# Editing a minibinder against an archaeal pyruvate synthase

Target, a pyruvate synthase sequence from a Candidatus Lokiarchaeota archaeon: MYEVRWHGRGGQGVVTASEILAYAALKEDQYLQSFPDFGPERMGAPVKAYTRIDNKPITIHSQVYEPDAVIVLDPTLLEQINVAEGLKRDGILIVNTNLSKEKIREITKFQGKIFVINATKIALETIGKPLANVCGVAALSKISGIIQKENIIATIREVLGKKFSDKIIKGNIDAVNRAYIEVE

Starting binder, 72 residues: DKLMMKITFSKILDLNDLYAELLDEIRNDDDPNETEEEKYRRKERLFEAYLTEKEELLDEYRAAKARERASQ

Here is the predicted structure of the unmutated complex.
Amino acid sequence: MYEVRWHGRGGQGVVTASEILAYAALKEDQYLQSFPDFGPERMGAPVKAYTRIDNKPITIHSQVYEPDAVIVLDPTLLEQINVAEGLKRDGILIVNTNLSKEKIREITKFQGKIFVINATKIALETIGKPLANVCGVAALSKISGIIQKENIIATIREVLGKKFSDKIIKGNIDAVNRAYIEVE
Amino acid sequence: DKLMMKITFSKILDLNDLYAELLDEIRNDDDPNETEEEKYRRKERLFEAYLTEKEELLDEYRAAKARERASQ
């Protein structure tokens, strides 16, 4: 069982990112869940989403409390909420930021593996908008190896092709390719 | 069977959109007689139903994929 928690804000494609990861797993014949958080809500509150992936059917119907990976799509959340809450000590923290790993460790107090990517800059230069969500998917794929890049790209075409132009889709694919190179 | 895979995947995406709408309806329901615990239980029931329906669609998708592979 591999469990992922996503953090971002409304309009940043947080749930969409969780779905792209999950449906890429479907292309690899894995079992999956993806869903938004349904805990107590507050006006202006951050958005959370979850992805579960396993090689066997998933019978858990709870929220994710002890993720294997946490992906932070909006760096303004780092000092607002404990993004590392429940993250396993041997887990992965991936942060969209222009700050160093050392600074992220100082802010979050997470002592495990930290990776950084300036996904907002990548998204602006590829998509033309600061929609960094697919970079988070790509970074996790690169670091964890749980999903192949080709299946992420195929899933992006299917999920975004329902609502977006070929130009936007190509920009997202370019962002994925850059994220694979630039995640540290 | 490729067509059935596409149709089933579209239904999965539509189910996700429906779940998001229904969840927002619960979040925005300002019933003064409902406690936070009762609201949370409504969200839990919706989530359980969503996962159950989605798992049925995912099984349908896998079955169609298996038939497609067998015809090659």
């Amino acid at each position: 069982m591999y469990e992922v928690r996503w953090h971002g804000r409304g309009g940043q494609g947080v749930v969409t990112a969780s779905e792209i990861l999950a449906y890429a797993a479907l292309k690899e014949d894995q079992y999956l869940q993806s869903f938004p958080d349904f805990g107590p809500e507050r006006m202006g509150a951050p958005v959370k989403a979850y992805t579960r992936i396993d090689n066997k059917p998933i019978t858990i119907h709870s929220q994710v409390y002890e993720p294997d990976a946490v992906i932070v799509l909006d760096p303004t959340l780092l000092e607002q909420i404990n993004v590392a809450e429940g993250l396993k000590r041997d887990g992965i923290l991936i942060v969209n930021t222009n700050l160093s790993k050392e600074k992220i460790r100082e802010i979050t107090k997470f002592q495990g593996k930290i990776f950084v990517i300036n996904a907002t800059k990548i998204a602006l230069e590829t998509i033309g908008k600061p929609l960094a969500n697919v970079c988070g998917v790509a970074a996790l794929s690169k670091i964890s190896g749980i999903i192949q890049k080709e299946n992420i790209i195929a899933t992006i075409r299917e999920v975004l092709g329902k609502k977006f132009s070929d130009k936007i889709i190509k920009g997202n694919i370019d962002a994925v390719n850059r994220a694979y190179i630039e995640v540290e | 069977d490729k067509l059935m895979m596409k149709i089933t995947f579209s239904k999965i995406l539509d189910l996700n959109d429906l779940y998001a709408e229904l969840l927002d309806e619960i979040r925005n329901d300002d019933d003064p007689n409902e406690t936070e615990e009762e609201k949370y239980r409504r969200k839990e029931r919706l989530f359980e139903a969503y996962l159950t329906e989605k798992e049925e669609l995912l099984d349908e998708y896998r079955a169609a994929k298996a038939r497609e592979r067998a015809s090659q």

The binder lays two helices across the target. The first meets target Tyr23, Val159, Lys162 and Lys163, while the second runs from target Phe38, past Phe35 and His61, to Leu26 and Asp29. All structures and outcomes here are computed, and none has been measured.

Each candidate is made from the reference, the best design so far, and compared with it.

## Asp17→Glu

Binder Asp17, in the first helix, forms a salt bridge with target Lys163. What is the expected affinity change with Glu there?

None to speak of, so the reference stays. Glu keeps the bridge, which suggests that either length of acidic side chain reaches the flexible lysine.

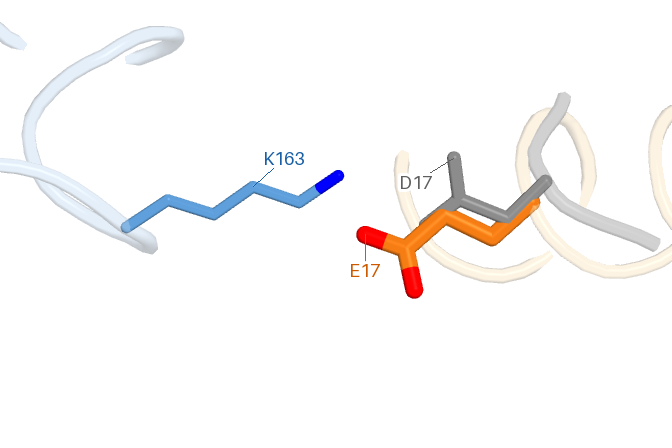
Asp17→Glu beside target Lys163, with the old side chain gray, the new one orange and target residues blue. Each close-up shows one of several predicted models, with close polar atoms joined by dashes; the text counts only contacts that most of the models share.

## Leu13→Ile and Lys65→Glu

Binder Leu13 rests against target Tyr23, Val159 and Lys162. Lys65, in the second helix, pairs with target Asp29 and hydrogen-bonds to the Lys27 backbone. Is this pair of edits predicted to be good or bad for binding?

Very bad, and it is discarded. Ile13 loses Val159, while Glu65 gives up its polar links and puts negative charge near Asp29. Poorer packing, repulsion or both could be responsible.

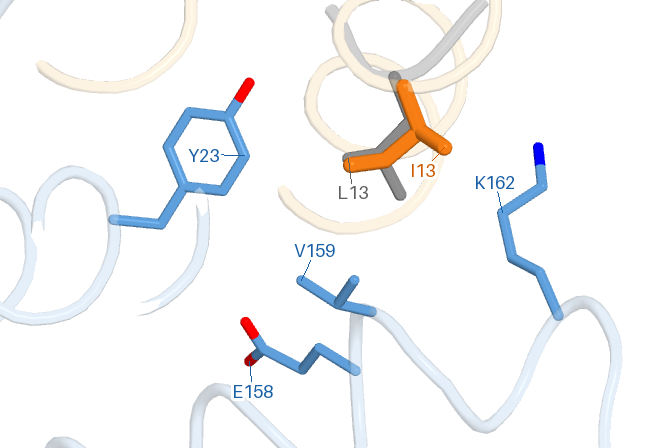
Leu13→Ile with target Tyr23, Glu158, Val159 and Lys162.

## Phe9→Tyr and Glu55→Asn

Binder Phe9 nestles against target Tyr23, Glu158 and Val159, whereas Glu55 only grazes target Gln33, Ile58 and His61. Where does this candidate stand in predicted binding?

Far behind the reference. Tyr9 hydrogen-bonds to Glu158 and touches Leu26 but leaves Tyr23 and Val159, and binder Leu13 also loses Val159. The hydroxyl may pull the ring off its hydrophobic seat, though Asn55, which makes no lasting contact, could share the blame.

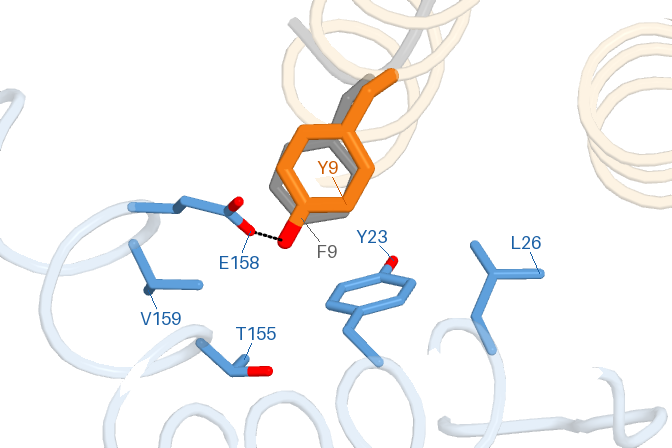
Phe9→Tyr with target Tyr23, Leu26, Glu158 and Val159.

## Arg27→Leu and Lys65→Met

Binder Arg27, in the first helix, bridges to target Glu41 and hydrogen-bonds to the Asp37 backbone. Lys65 holds target Asp29 and the Lys27 backbone. Is this candidate expected to bind worse?

Yes, worse, so it is set aside. Leu27 merely brushes target Pro40, and Met65 hardly reaches Leu26 and Asp29. These nonpolar side chains apparently offer too little packing to replace the salt bridges and hydrogen bonds.

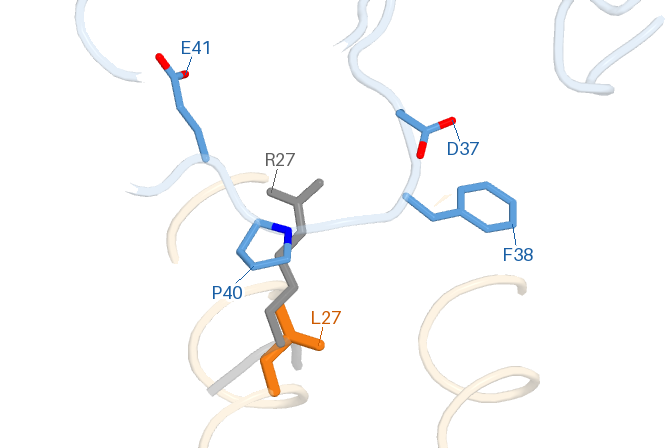
Arg27→Leu with target Asp37, Phe38, Pro40 and Glu41.

## Asp14→Trp and Arg62→Tyr

Binder Asp14 pairs with target Lys162. Arg62 lies along target Leu26 and Tyr31 and hydrogen-bonds to the Gln30 backbone. Is predicted binding gained or reduced with aromatics at both positions?

Greatly reduced, and the reference stands. The binder cannot be placed reliably, so the new contacts are unknown. Trp cannot form the salt bridge, and either ring might fit poorly, but the cause is uncertain.

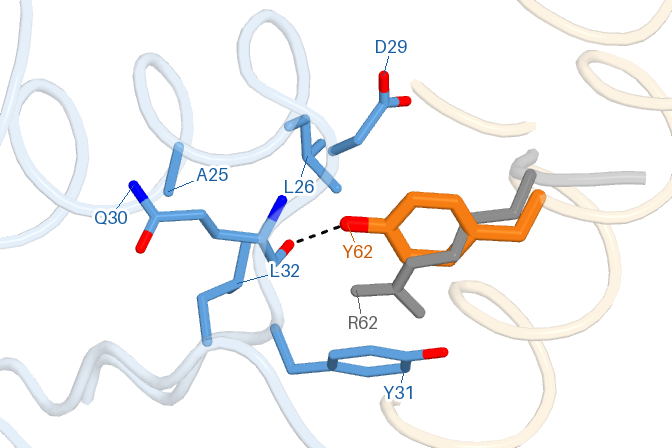
Arg62→Tyr with target Leu26, Gln30, Tyr31 and Leu32.

## Leu51→Met

Binder Leu51, midway along the second helix, sits against target Gln33 and His61. Assume Met is introduced. Is binding predicted to drop?

No, it is predicted to rise, and this candidate becomes the reference. Met51 keeps those neighbors and also reaches target Phe35. Its longer, unbranched side chain probably fills the space better, even though contacts slip elsewhere, including binder Leu13 against target Tyr23.

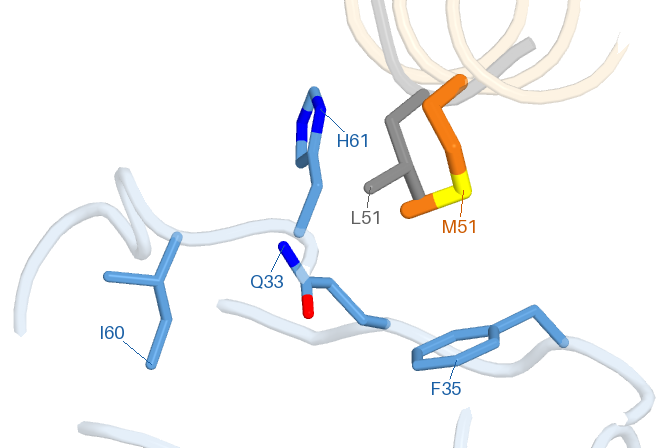
Leu51→Met with target Gln33, Phe35 and His61.

## Glu60→Gln

Binder Glu60, in the second helix, has no lasting contact with the target. What is the expected affinity change with Gln?

Essentially none, and the edit is not kept. Gln60 also stays clear of the target, so the lost charge probably matters little.

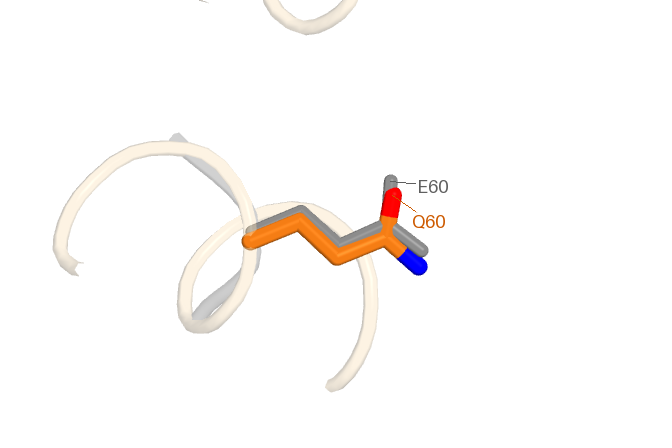
Glu60→Gln, with no target residue near enough to draw.

## Asn16→Asp and Ala20→Leu

Binder Asn16 hydrogen-bonds to target Glu19 and Tyr23. Ala20, one turn along the first helix, makes no regular contact. Are these edits predicted to be good or bad for binding?

Good, and both join Met51 in the new reference. Leu20 reaches target Pro36, and binder Leu13 regains Tyr23. Asp16 keeps the Tyr23 hydrogen bond but lies against the similarly charged Glu19. Added packing may outweigh that repulsion, although neither edit is tested alone here.

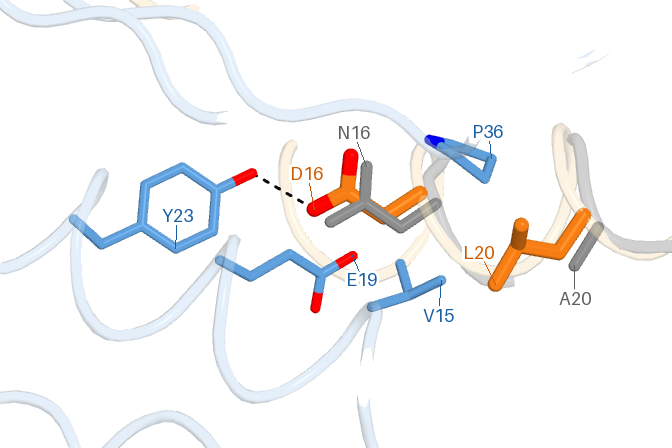
Asn16→Asp and Ala20→Leu with target Val15, Glu19, Tyr23 and Pro36.

## Leu20→Phe and Phe47→Ser

Binder Leu20 touches target Pro36, and Phe47, in the second helix, sits among target Phe35, Phe38 and His61. Where does this candidate stand in predicted binding?

Behind the reference, which stays. Phe20 adds target Val15 and Glu19, but Ser47 retains only Phe38, and binder Leu23 and Met51 lose some packing. Removing the ring at 47 plausibly leaves a gap, though the bulkier Phe20 may also disturb the fit.

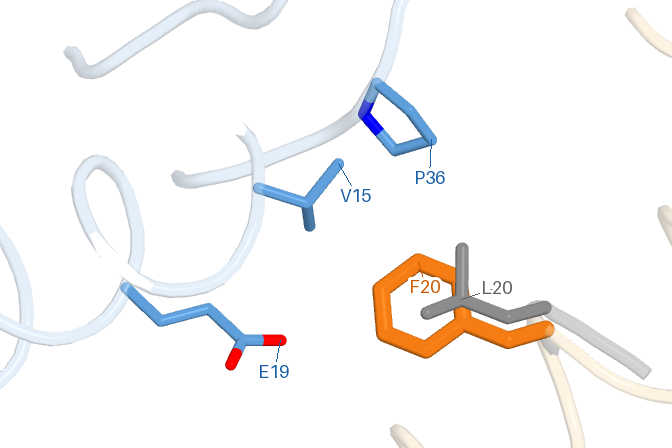
Leu20→Phe with target Val15, Glu19 and Pro36.

## Phe47→His and Arg69→Glu

Binder Phe47 contacts target Phe35, Phe38 and His61, while Arg69, near the binder's end, pairs with target Asp29. Is this candidate expected to bind worse?

No, about equally, and the reference is retained. His47 keeps a ring against both phenylalanines and hydrogen-bonds to the His61 backbone. Glu69 brings like charge near Asp29, and binder Lys65 loses its backbone hydrogen bond. Either the outer salt bridge matters little or the edits offset each other.

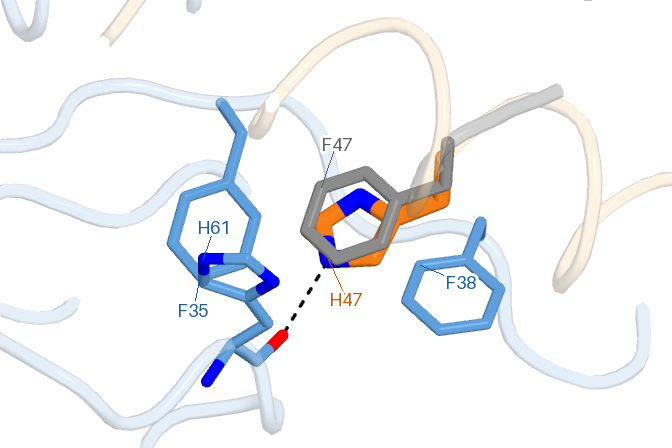
Phe47→His with target Phe35, Phe38 and His61.

## Tyr19→Met

Binder Tyr19, in the first helix, leans on target Pro36. Is predicted binding gained or reduced with Met?

Neither; it is about unchanged, so Tyr stays. Met19 also covers Pro36, suggesting that this contact needs nonpolar surface but no aromatic ring.

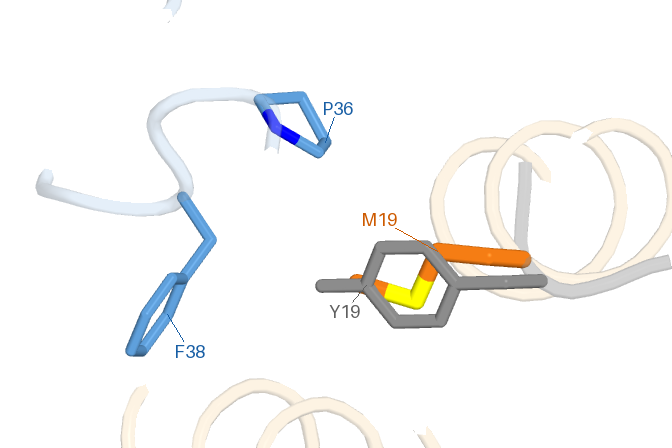
Tyr19→Met with target Pro36 and Phe38.

## Asp16→Ser and Lys43→Ala

Binder Asp16 lies against target Glu19 and hydrogen-bonds to Tyr23. Lys43, in the second helix, rests on target Phe38. Assume both are shortened. Is binding predicted to drop?

Yes, it is predicted to drop, and neither edit is kept. Ser16 hydrogen-bonds to Glu19 and Tyr23, and Ala43 still touches Phe38. The smaller side chains may bury less surface, and binder Arg62 loses its backbone hydrogen bond, but the contacts give no clear explanation.

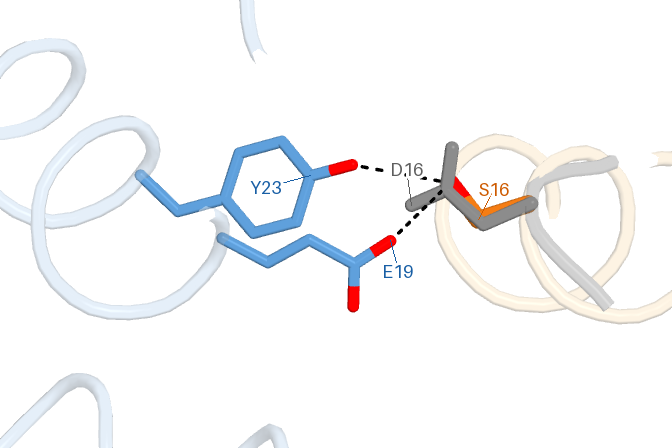
Asp16→Ser with target Glu19 and Tyr23.

## Asp31→Asn

Binder Asp31 lies in the loop between the helices, with no persistent target contact. What is the expected affinity change with Asn?

Nothing appreciable, so the reference holds. Asn31 is likewise out of contact. Binder Arg27 gains contacts with the target's Phe38 loop while binder Leu23 and Glu44 lose theirs, shifts that may cancel.

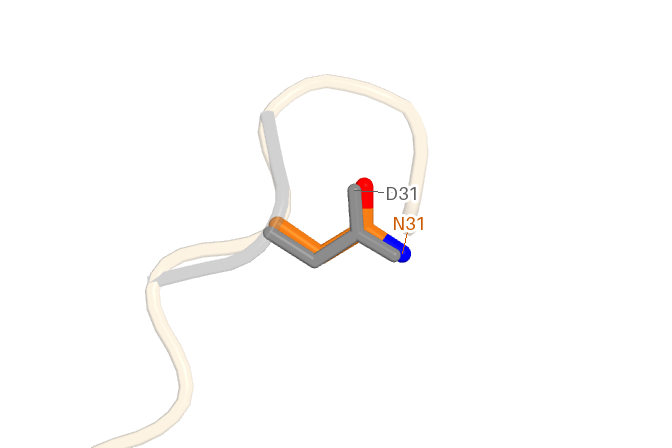
Asp31→Asn, with no target residue near enough to draw.

## Asp16→Asn and Met51→Leu

Binder Asp16 contacts target Glu19 and Tyr23, and Met51 contacts target Gln33, Phe35 and His61. Is restoring both starting residues predicted to be good or bad for binding?

Very bad, so the reference remains. Asn16 recovers the Glu19 hydrogen bond, but Leu51 no longer reaches Phe35, consistent with the earlier advantage of Met. Leu20 alone evidently cannot sustain the predicted gains. Asp16 may contribute too, though its contacts do not explain how.

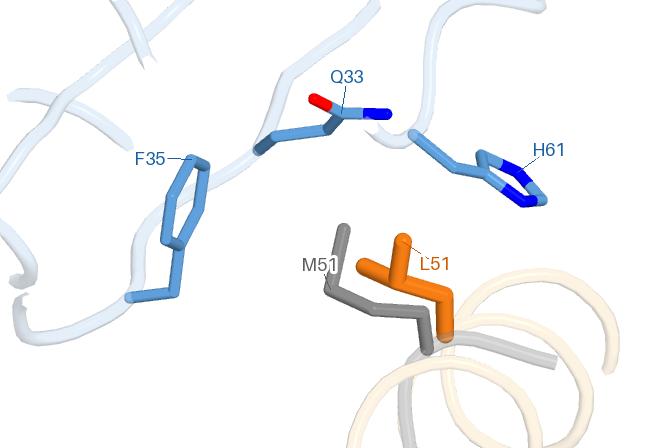
Met51→Leu with target Gln33, Phe35 and His61.

## Phe9→Leu and Leu13→Arg

Together, binder Phe9 and Leu13 cover target Tyr23, Leu26, Glu158, Val159 and Lys162. Where does this candidate stand in predicted binding?

Behind the reference, and it is dropped. Leu9 only skims Leu26, and Arg13 trades its packing for a hydrogen bond to the Val159 backbone. Binder Asp14 and Asp17 lose their bridges to target Lys162 and Lys163. Lost hydrophobic cover and a positive charge near those lysines probably both hurt.

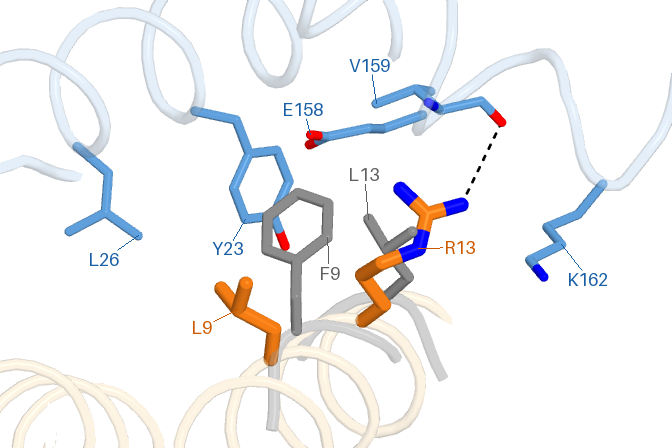
Phe9→Leu and Leu13→Arg with target Tyr23, Leu26, Glu158, Val159 and Lys162.

## The resulting design

The best design carries Asn16→Asp, Ala20→Leu and Leu51→Met. It is predicted to bind far better than the start, with a confidently modelled interface.

Its sequence: DKLMMKITFSKILDLDDLYLELLDEIRNDDDPNETEEEKYRRKERLFEAYMTEKEELLDEYRAAKARERASQ

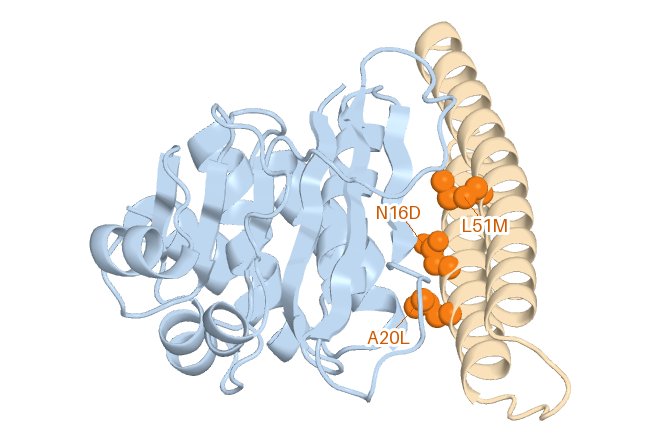
The final complex, with the target pale blue, the binder pale orange and the changed side chains as orange spheres.

## What this target wants from a binder

The predictions favor hydrophobic cover in two areas. Binder Phe9 and Leu13 shield target Tyr23 and Val159. Around target Phe35, Pro36 and Phe38, the preference is for a ring at binder position 47, nonpolar side chains at 19 and 20, and Met at 51, the only gain isolated by a single edit. Position 16 hydrogen-bonds to target Tyr23 in every form tried, and the best design has Asp there despite nearby Glu19.

Around this packing, the favored designs keep complementary charges: acids at binder 14 and 17 facing target Lys162 and Lys163, Arg27 by the Asp37 backbone and Glu41, Arg62 at the Gln30 backbone, and Lys65 at Asp29. Binder positions 31 and 60 tolerate an amide in place of an acid.

The predictions disfavor changing Phe9 or Leu13, shrinking the side chains that face Phe35 and Phe38, and replacing those charged anchors with nonpolar, aromatic or oppositely charged residues. These warnings come from paired edits, so the cost of each change alone remains uncertain.